# Fitting a nanobody to a DUF2795 domain

How does a binder grip a surface that mixes acidic side chains with small nonpolar patches? Covering nonpolar groups releases ordered water, but burying a charge without a partner is costly. That is the problem posed by this site on a DUF2795 domain-containing protein from Micromonosporaceae.

Target sequence: MTDPAVRQDLDDLLDDIYHGQERISQAEIQRRAVAAELPAELLTRISALPEGEYAMDEAADLLGGSGV

Starting nanobody: EVQLVESGGGQVETGGSLRLSCQASGSIVDLNELAWFRQRPGKEREFVATIQLGIGQITYGSSVKGRFTISRDNAKSTVYLQMNSLKPEDTAVYYCYAWKPDSDSWGQGTQVTVSS

In silico complex, binder last:
Amino acid sequence: MTDPAVRQDLDDLLDDIYHGQERISQAEIQRRAVAAELPAELLTRISALPEGEYAMDEAADLLGGSGV
Amino acid sequence: EVQLVESGGGQVETGGSLRLSCQASGSIVDLNELAWFRQRPGKEREFVATIQLGIGQITYGSSVKGRFTISRDNAKSTVYLQMNSLKPEDTAVYYCYAWKPDSDSWGQGTQVTVSS
């Protein structure tokens, strides 16, 4: 279950980094999340993603933890 | 450390089907997550499907949803990827991935080629 405030931070990050791009690498997501000083819970989840590229909705699903 | 071996790749015509298998060394019930990724020619490795073993949650990549199905057989320590309605764009090396705390493993990959 994802804290609503943490989920909002995730949504804001994803909206920012996926502007104009369909797929973003785990490394880039992590770099942007660190720069944006996202909560440690999210940084841990992002670091656990396998290296590879993710579409915005895929990242939202995998990092959101709810399986909406 | 878990060792993973993929199999089931090959050449198939557009619209065809293939089933990939990923055999894990040891029991997969101790793993937190099993997943499939692929690397298309000239592209970076991309997410295909995952199954989180604790809760059984399954997530699919946007481009394969509705066509691919991930499943498992704990008795055989095997994860499957059933690929239906294959397209030339699905041509890639498919990798199995397994994760548990403080350890992750990738397989060597299996080539899937979809001809038009």
């Amino acid at each position: 279950m994802t804290d609503p405030a943490v989920r909002q931070d995730l949504d804001d990050l994803l909206d920012d980094i996926y502007h104009g791009q369909e797929r973003i690498s785990q490394a880039e997501i992590q770099r942007r999340a660190v720069a944006a000083e996202l909560p440690a819970e999210l940084l841990t989840r992002i670091s656990a993603l396998p290296e590879g590229e993710y579409a915005m909705d895929e990242a939202a699903d995998l990092l959101g933890g709810s399986g909406v | 450390e878990v060792q993973l071996v993929e199999s089931g790749g090959g050449q198939v015509e557009t619209g065809g089907s293939l089933r990939l298998s990923c055999q894990a060394s040891g029991s997969i019930v101790d793993l937190n997550e099993l997943a499939w990724f692929r690397q298309r020619p000239g592209k970076e490795r991309e997410f295909v499907a995952t199954i989180q073993l604790g809760i059984g949650q399954i997530t699919y990549g946007s481009s394969v949803k509705g066509r691919f199905t991930i499943s498992r057989d704990n008795a055989k320590s095997t994860v499957y990827l059933q690929m239906n309605s294959l397209k030339p764009e699905d041509t890639a090396v498919y990798y199995c991935y397994a994760w548990k705390p403080d350890s992750d493993s990738w397989g060597q990959g299996t080539q899937v080629t979809v001809s038009s």

Structures and effects on binding alike come from a computer model, not from measurement. Every swap is in the nanobody, and numbering runs sequentially along each chain rather than following an antibody scheme.

## Step 1: Q57A and I58T

Both swaps shorten side chains in CDR2, the second binding loop. The model cannot place the starting nanobody reliably, so Gln57 and Ile58 have no assignable partners.

Computed binding is essentially unchanged, and the starting design stays. Neither Ala57 nor Thr58 makes a consistent contact with the target.

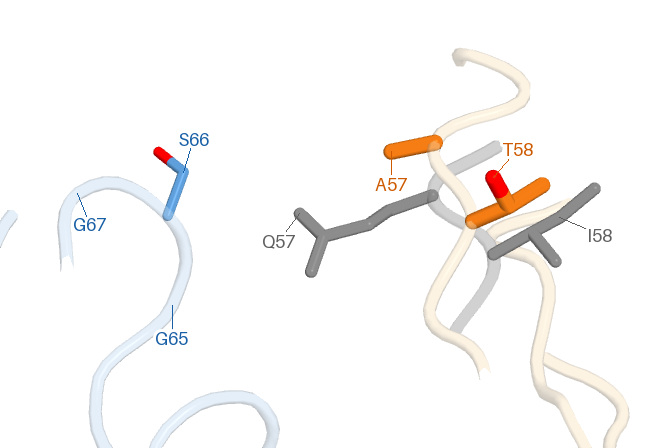
Q57A and I58T with target Gly65, Ser66 and Gly67, showing old side chains in gray, new ones in orange and target residues in blue. Here and below, any dashes link polar atoms that lie close in one sampled model; the discussion ignores those that don't recur across predictions.

## Step 2: Y97S

In CDR3, Tyr97, whose contacts are likewise unknown, becomes a small, polar serine.

The variant scores below the start and is dropped. Its placement is also uncertain, so no contact explains the decline.

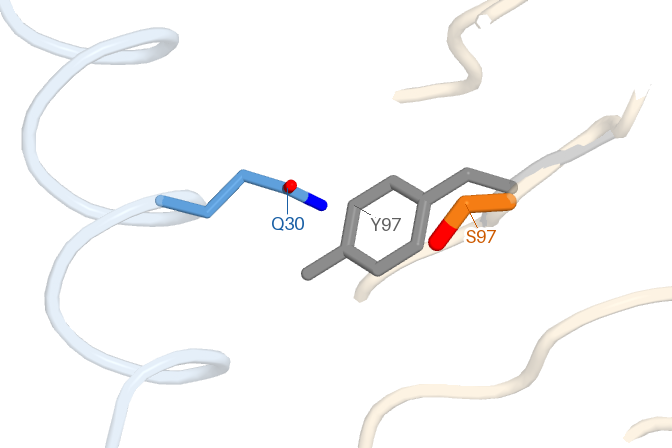
Y97S with target Gln30, the old binder laid onto the new pose.

## Step 3: W99R

Trp99 of CDR3, also without a known partner, becomes a flexible, positively charged arginine.

Computed binding goes up sharply, making this the best design so far. The nanobody now has a defined pose, with Arg99 against the target's Ala48. Positive charge may suit this acidic target, although no salt bridge from Arg99 appears.

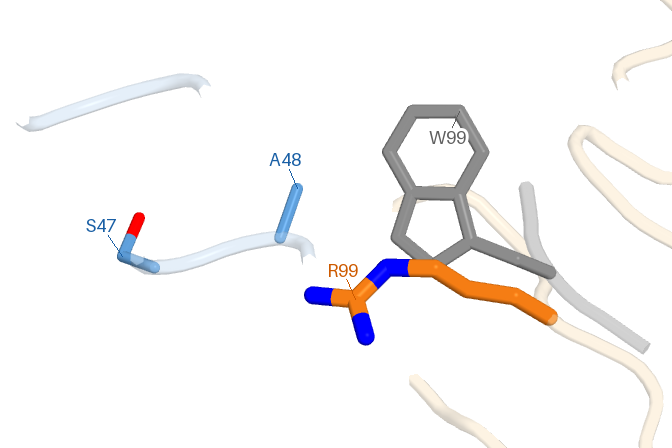
W99R with target Ser47 and Ala48.

## Step 4: E33F

Glu33 in CDR1 only grazes the target's Ala48 and Pro50. Phenylalanine replaces its charge with an aromatic ring.

The calculation favors neither version, so Glu33 stays. Phe33 rests on target Pro50, but that contact brings no clear gain here.

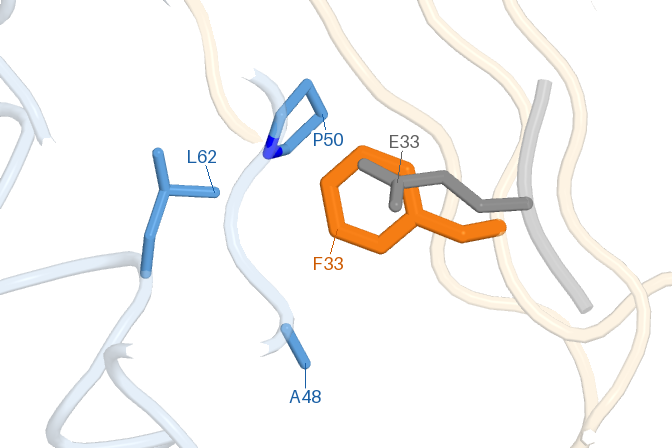
E33F with target Ala48, Pro50 and Leu62.

## Step 5: Y97G

Tyr97 now lies against the target's Pro50. Glycine removes its side chain altogether.

The variant is predicted to bind far more weakly and is discarded. Gly97 holds no lasting contact, and the nanobody's Asp104 meets Pro50 instead. An aspartate is probably poor compensation for the lost nonpolar cover.

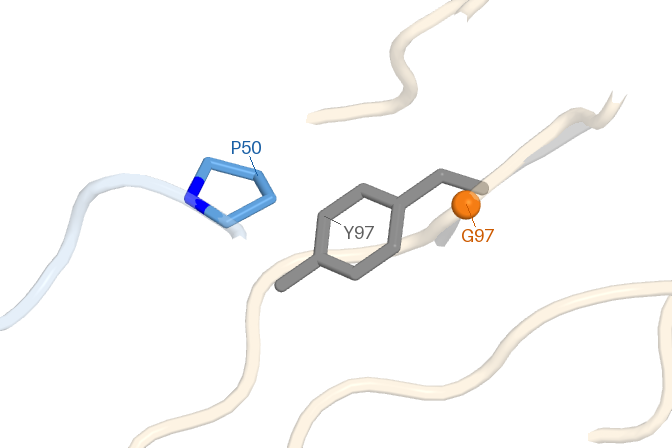
Y97G with target Pro50.

## Step 6: E33R and T50R

Two arginines replace Glu33, which brushes target Ala48 and Pro50, and Thr50 of CDR2, which just reaches target Leu62.

The pair is strongly disfavored by the calculation and is dropped. No reliable pose remains. Long, charged side chains may fit this nonpolar patch badly, but their separate effects are unknown.

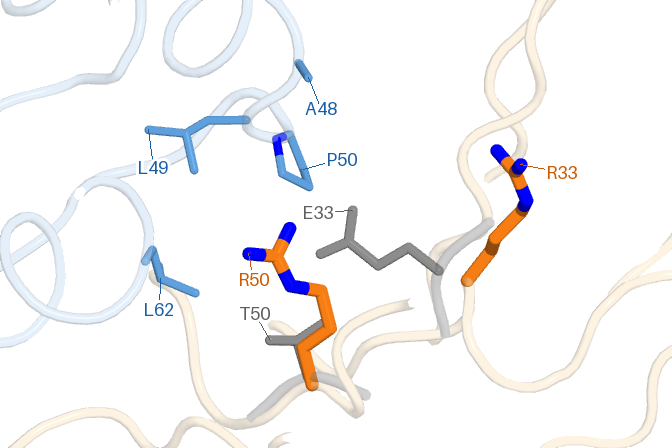
E33R and T50R with target Ala48, Leu49, Pro50 and Leu62, the variant laid onto the earlier pose.

## Step 7: Y97R

Arginine replaces the Tyr97 ring that covers target Pro50.

Computed binding goes down steeply, so tyrosine stays. The model can no longer settle on a pose. A likely reason is that proline offers a charged group nothing to replace the water it must shed.

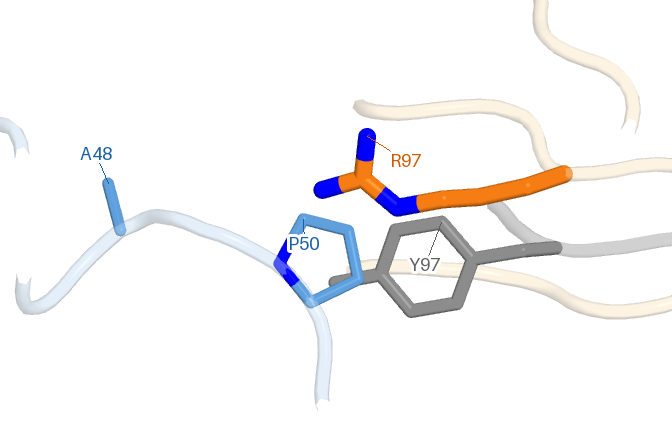
Y97R with target Ala48 and Pro50.

## Step 8: Y97F and R99E

Tyr97, on target Pro50, loses its hydroxyl, while Arg99, on target Ala48, becomes a negatively charged glutamate.

This variant scores far below the best design so far and is set aside. Its pose is uncertain. Charge reversal near an acidic target is the more drastic change, though this step cannot separate the two.

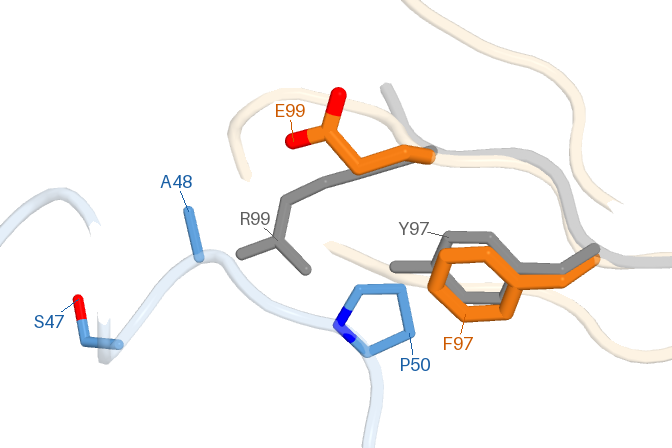
Y97F and R99E with target Ser47, Ala48 and Pro50, the variant laid onto the earlier pose.

## Step 9: I28L and T50M

Ile28 in CDR1, which has no regular target contact, becomes leucine. Thr50, at the edge of target Leu62, becomes methionine.

The calculation favors the pair, and both are carried forward. Leu28 makes no consistent contact either, while Met50 lies against the target's Pro50 and Leu62. Its longer nonpolar chain plausibly explains the gain, but neither swap is tested alone.

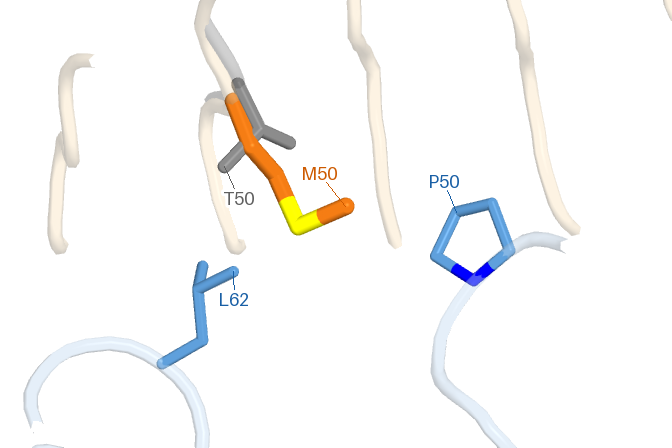
T50M with target Pro50 and Leu62.

## Step 10: Y97F

Tyr97, still on target Pro50, becomes phenylalanine, this time as a single swap.

Computed binding holds about level, and Tyr97 is retained. Phe97 covers the same proline, so the hydroxyl seems dispensable. This points toward R99E as the problem in step 8, although the background differs a little.

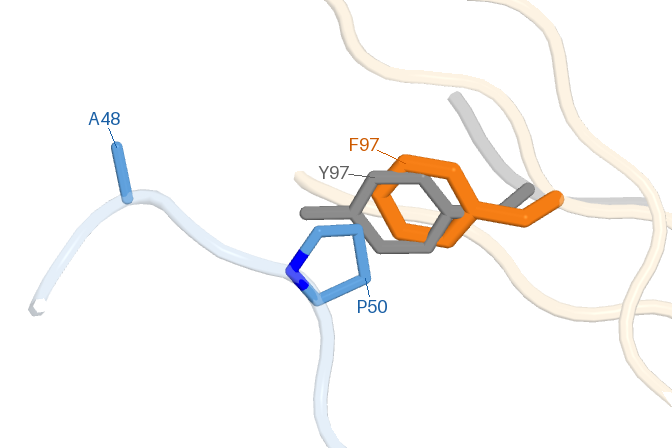
Y97F with target Ala48 and Pro50.

## Step 11: E33F

Glu33 still skims target Ala48 and Pro50. Phenylalanine is tried again, now with Leu28 and Met50 present.

The variant is predicted to bind more tightly and becomes the best design so far. Phe33 contacts the target's Pro50 and Val68, while the nanobody's Met50 shifts from Pro50 to Val68. The two side chains may form a joint nonpolar surface, which would explain why the same swap was neutral in step 4.

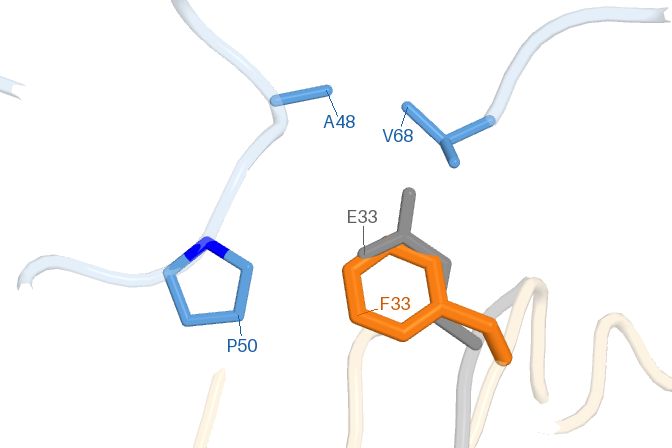
E33F with target Ala48, Pro50 and Val68.

## Step 12: T59V

Thr59 in CDR2 sits against target Leu62. Valine keeps its shape but exchanges the hydroxyl for a methyl group.

The two designs score about alike, and Thr59 stays. Val59 touches target Asp61 and Leu62, while Met50 loses target Val68. The gain and loss may offset each other.

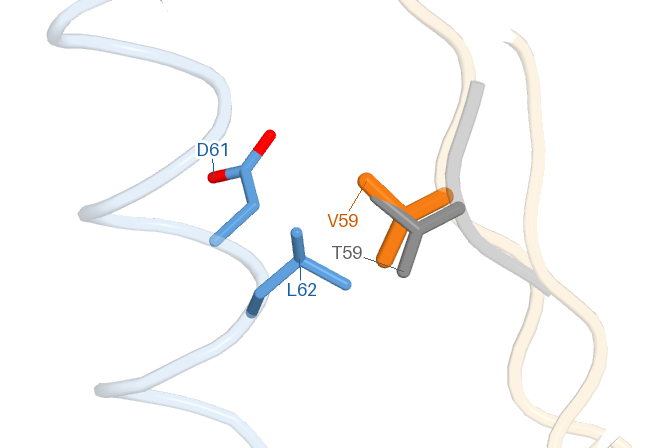
T59V with target Asp61 and Leu62.

## Step 13: Y97R and R99H

Tyr97, on target Pro50, becomes arginine. Arg99, now only lightly touching target Ser47 and Ala48, becomes histidine.

Computed binding goes down a long way, and neither swap is kept. Arg97 does reach Pro50, but His99 has no stable partner. The nanobody's Met50 loses target Val68, and its Trp106 loses Pro50. Given step 7, Arg97 may account for much of the drop, leaving histidine's share unclear.

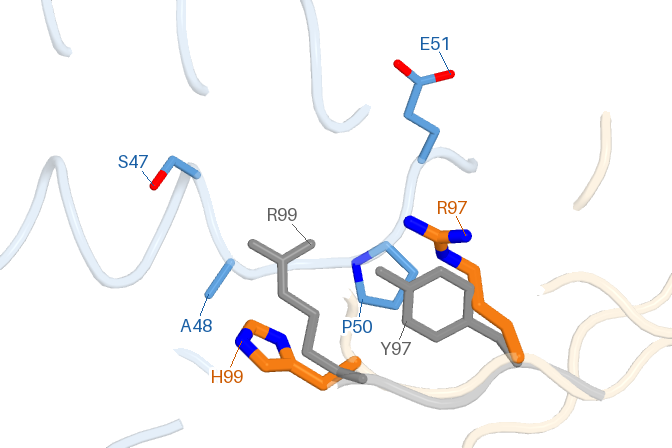
Y97R and R99H with target Ser47, Ala48, Pro50 and Glu51.

## Step 14: F33W and R99F

Phe33, against target Pro50 and Val68, grows into tryptophan. Arg99, at the fringe of target Ser47 and Ala48, becomes phenylalanine.

The calculation strongly disfavors the combination, which is dropped. Trp33 keeps only Pro50, and Phe99 scarcely reaches Ala48. Met50 loses target Val68, and framework Phe37 loses target Gly52. Crowding at 33, lost charge at 99, or both could be responsible.

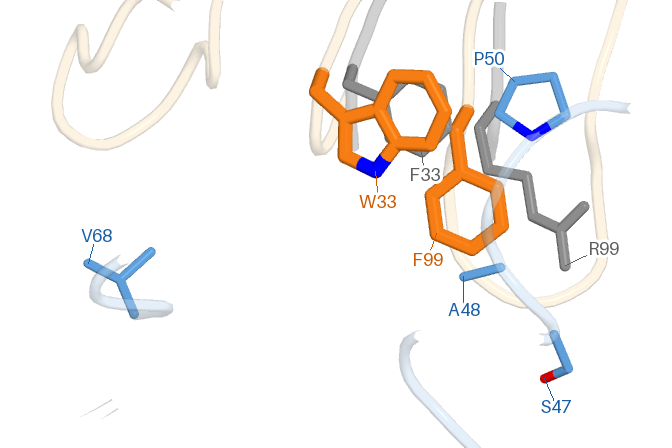
F33W and R99F with target Ser47, Ala48, Pro50 and Val68.

## Step 15: Y97L

Tyr97's ring on target Pro50 gives way to the smaller, branched side chain of leucine.

This variant scores above the best design so far and replaces it. Leu97 keeps the Pro50 contact and Met50 regains it, although Phe33 loses target Val68 and Trp106 loses Pro50. Leucine may preserve nonpolar cover while letting its neighbors fit better, so aromaticity seems unnecessary here.

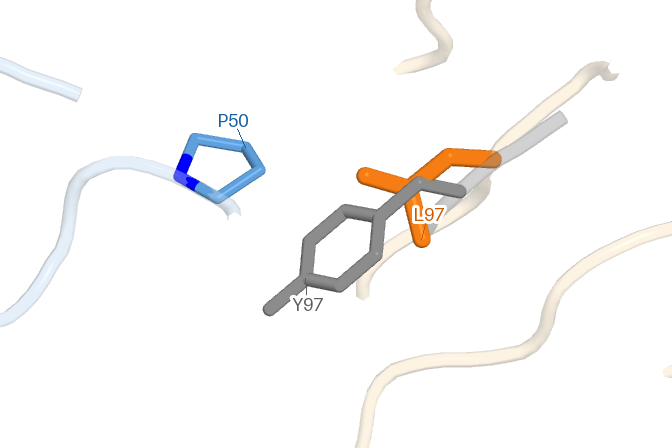
Y97L with target Pro50.

## Step 16: M50K

The nanobody's Met50 spans the target's Pro50, Leu62 and Val68. Lysine is similarly long and flexible but ends in a charge.

Binding is predicted to be much weaker, so methionine stays. Of those three partners Lys50 keeps only Leu62, and it hydrogen-bonds to the backbone of target Gly67. Phe33 regains Val68, and the nanobody's Gln57 hydrogen-bonds to target Ser66. These additions apparently cannot repay the lost packing and the cost of a charge in a nonpolar patch.

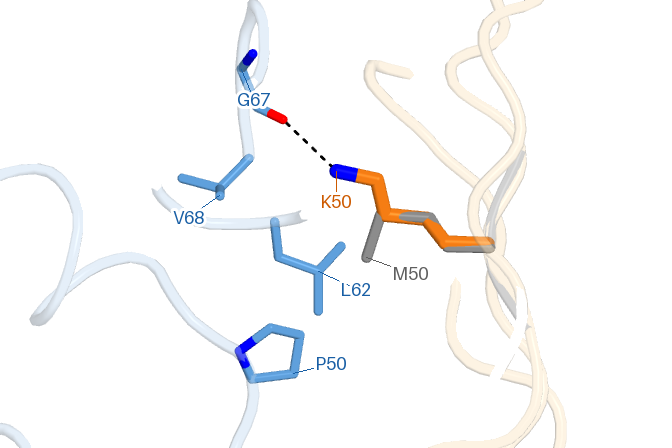
M50K with target Pro50, Leu62, Gly67 and Val68.

## The resulting design

The best design overall comes from step 15 and carries I28L, E33F, T50M, Y97L and W99R. It is predicted to bind far more tightly than the start, with a confidently modelled interface.

Final nanobody: EVQLVESGGGQVETGGSLRLSCQASGSLVDLNFLAWFRQRPGKEREFVAMIQLGIGQITYGSSVKGRFTISRDNAKSTVYLQMNSLKPEDTAVYYCLARKPDSDSWGQGTQVTVSS

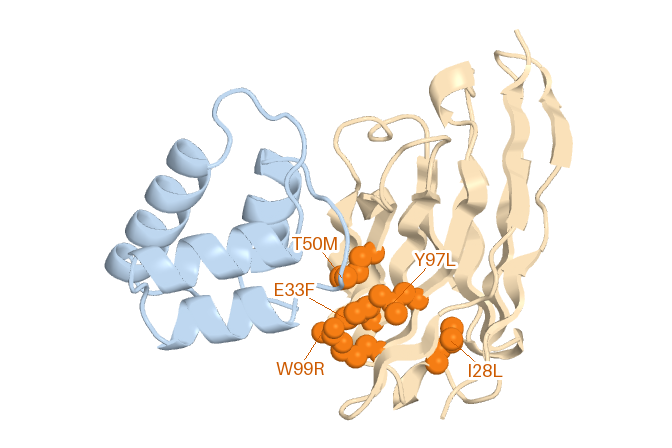
The final complex, with the target in pale blue, the nanobody in pale orange and the changed side chains as orange spheres.

## What this target wants from a binder

The predictions favor a nonpolar cluster around the target's Pro50, made of the nanobody's Phe33, Phe37, Met50 and Leu97. Met50 extends it to target Leu62 and Val68, and Thr59 also covers Leu62. Position 97 does best with leucine and tolerates tyrosine or phenylalanine, while phenylalanine at 33 helps only once Leu28 and Met50 are present. At 99 the calculation favors arginine, which in the final model hydrogen-bonds to the backbone of target Ala48.

Framework residues, never varied here, supply the rest. The nanobody's Arg45 and Phe47 form backbone hydrogen bonds with target Glu53, which Glu44 also touches, and Phe47 lies against target Tyr54, Glu58 and Leu62. Salt bridges join the nanobody's Glu46 and Lys65 to target Arg23 and Asp57, respectively, and its Ser62 hydrogen-bonds to target Asp57 and Glu58.

The predictions argue against serine, glycine or arginine at 97 and lysine at 50. Arginine at 33 or 50, tryptophan at 33, and glutamate, histidine or phenylalanine at 99 are also suspect, though tried only in pairs. Even on this acidic target, the calculation favors keeping the cluster around Pro50 nonpolar and placing charges outside it.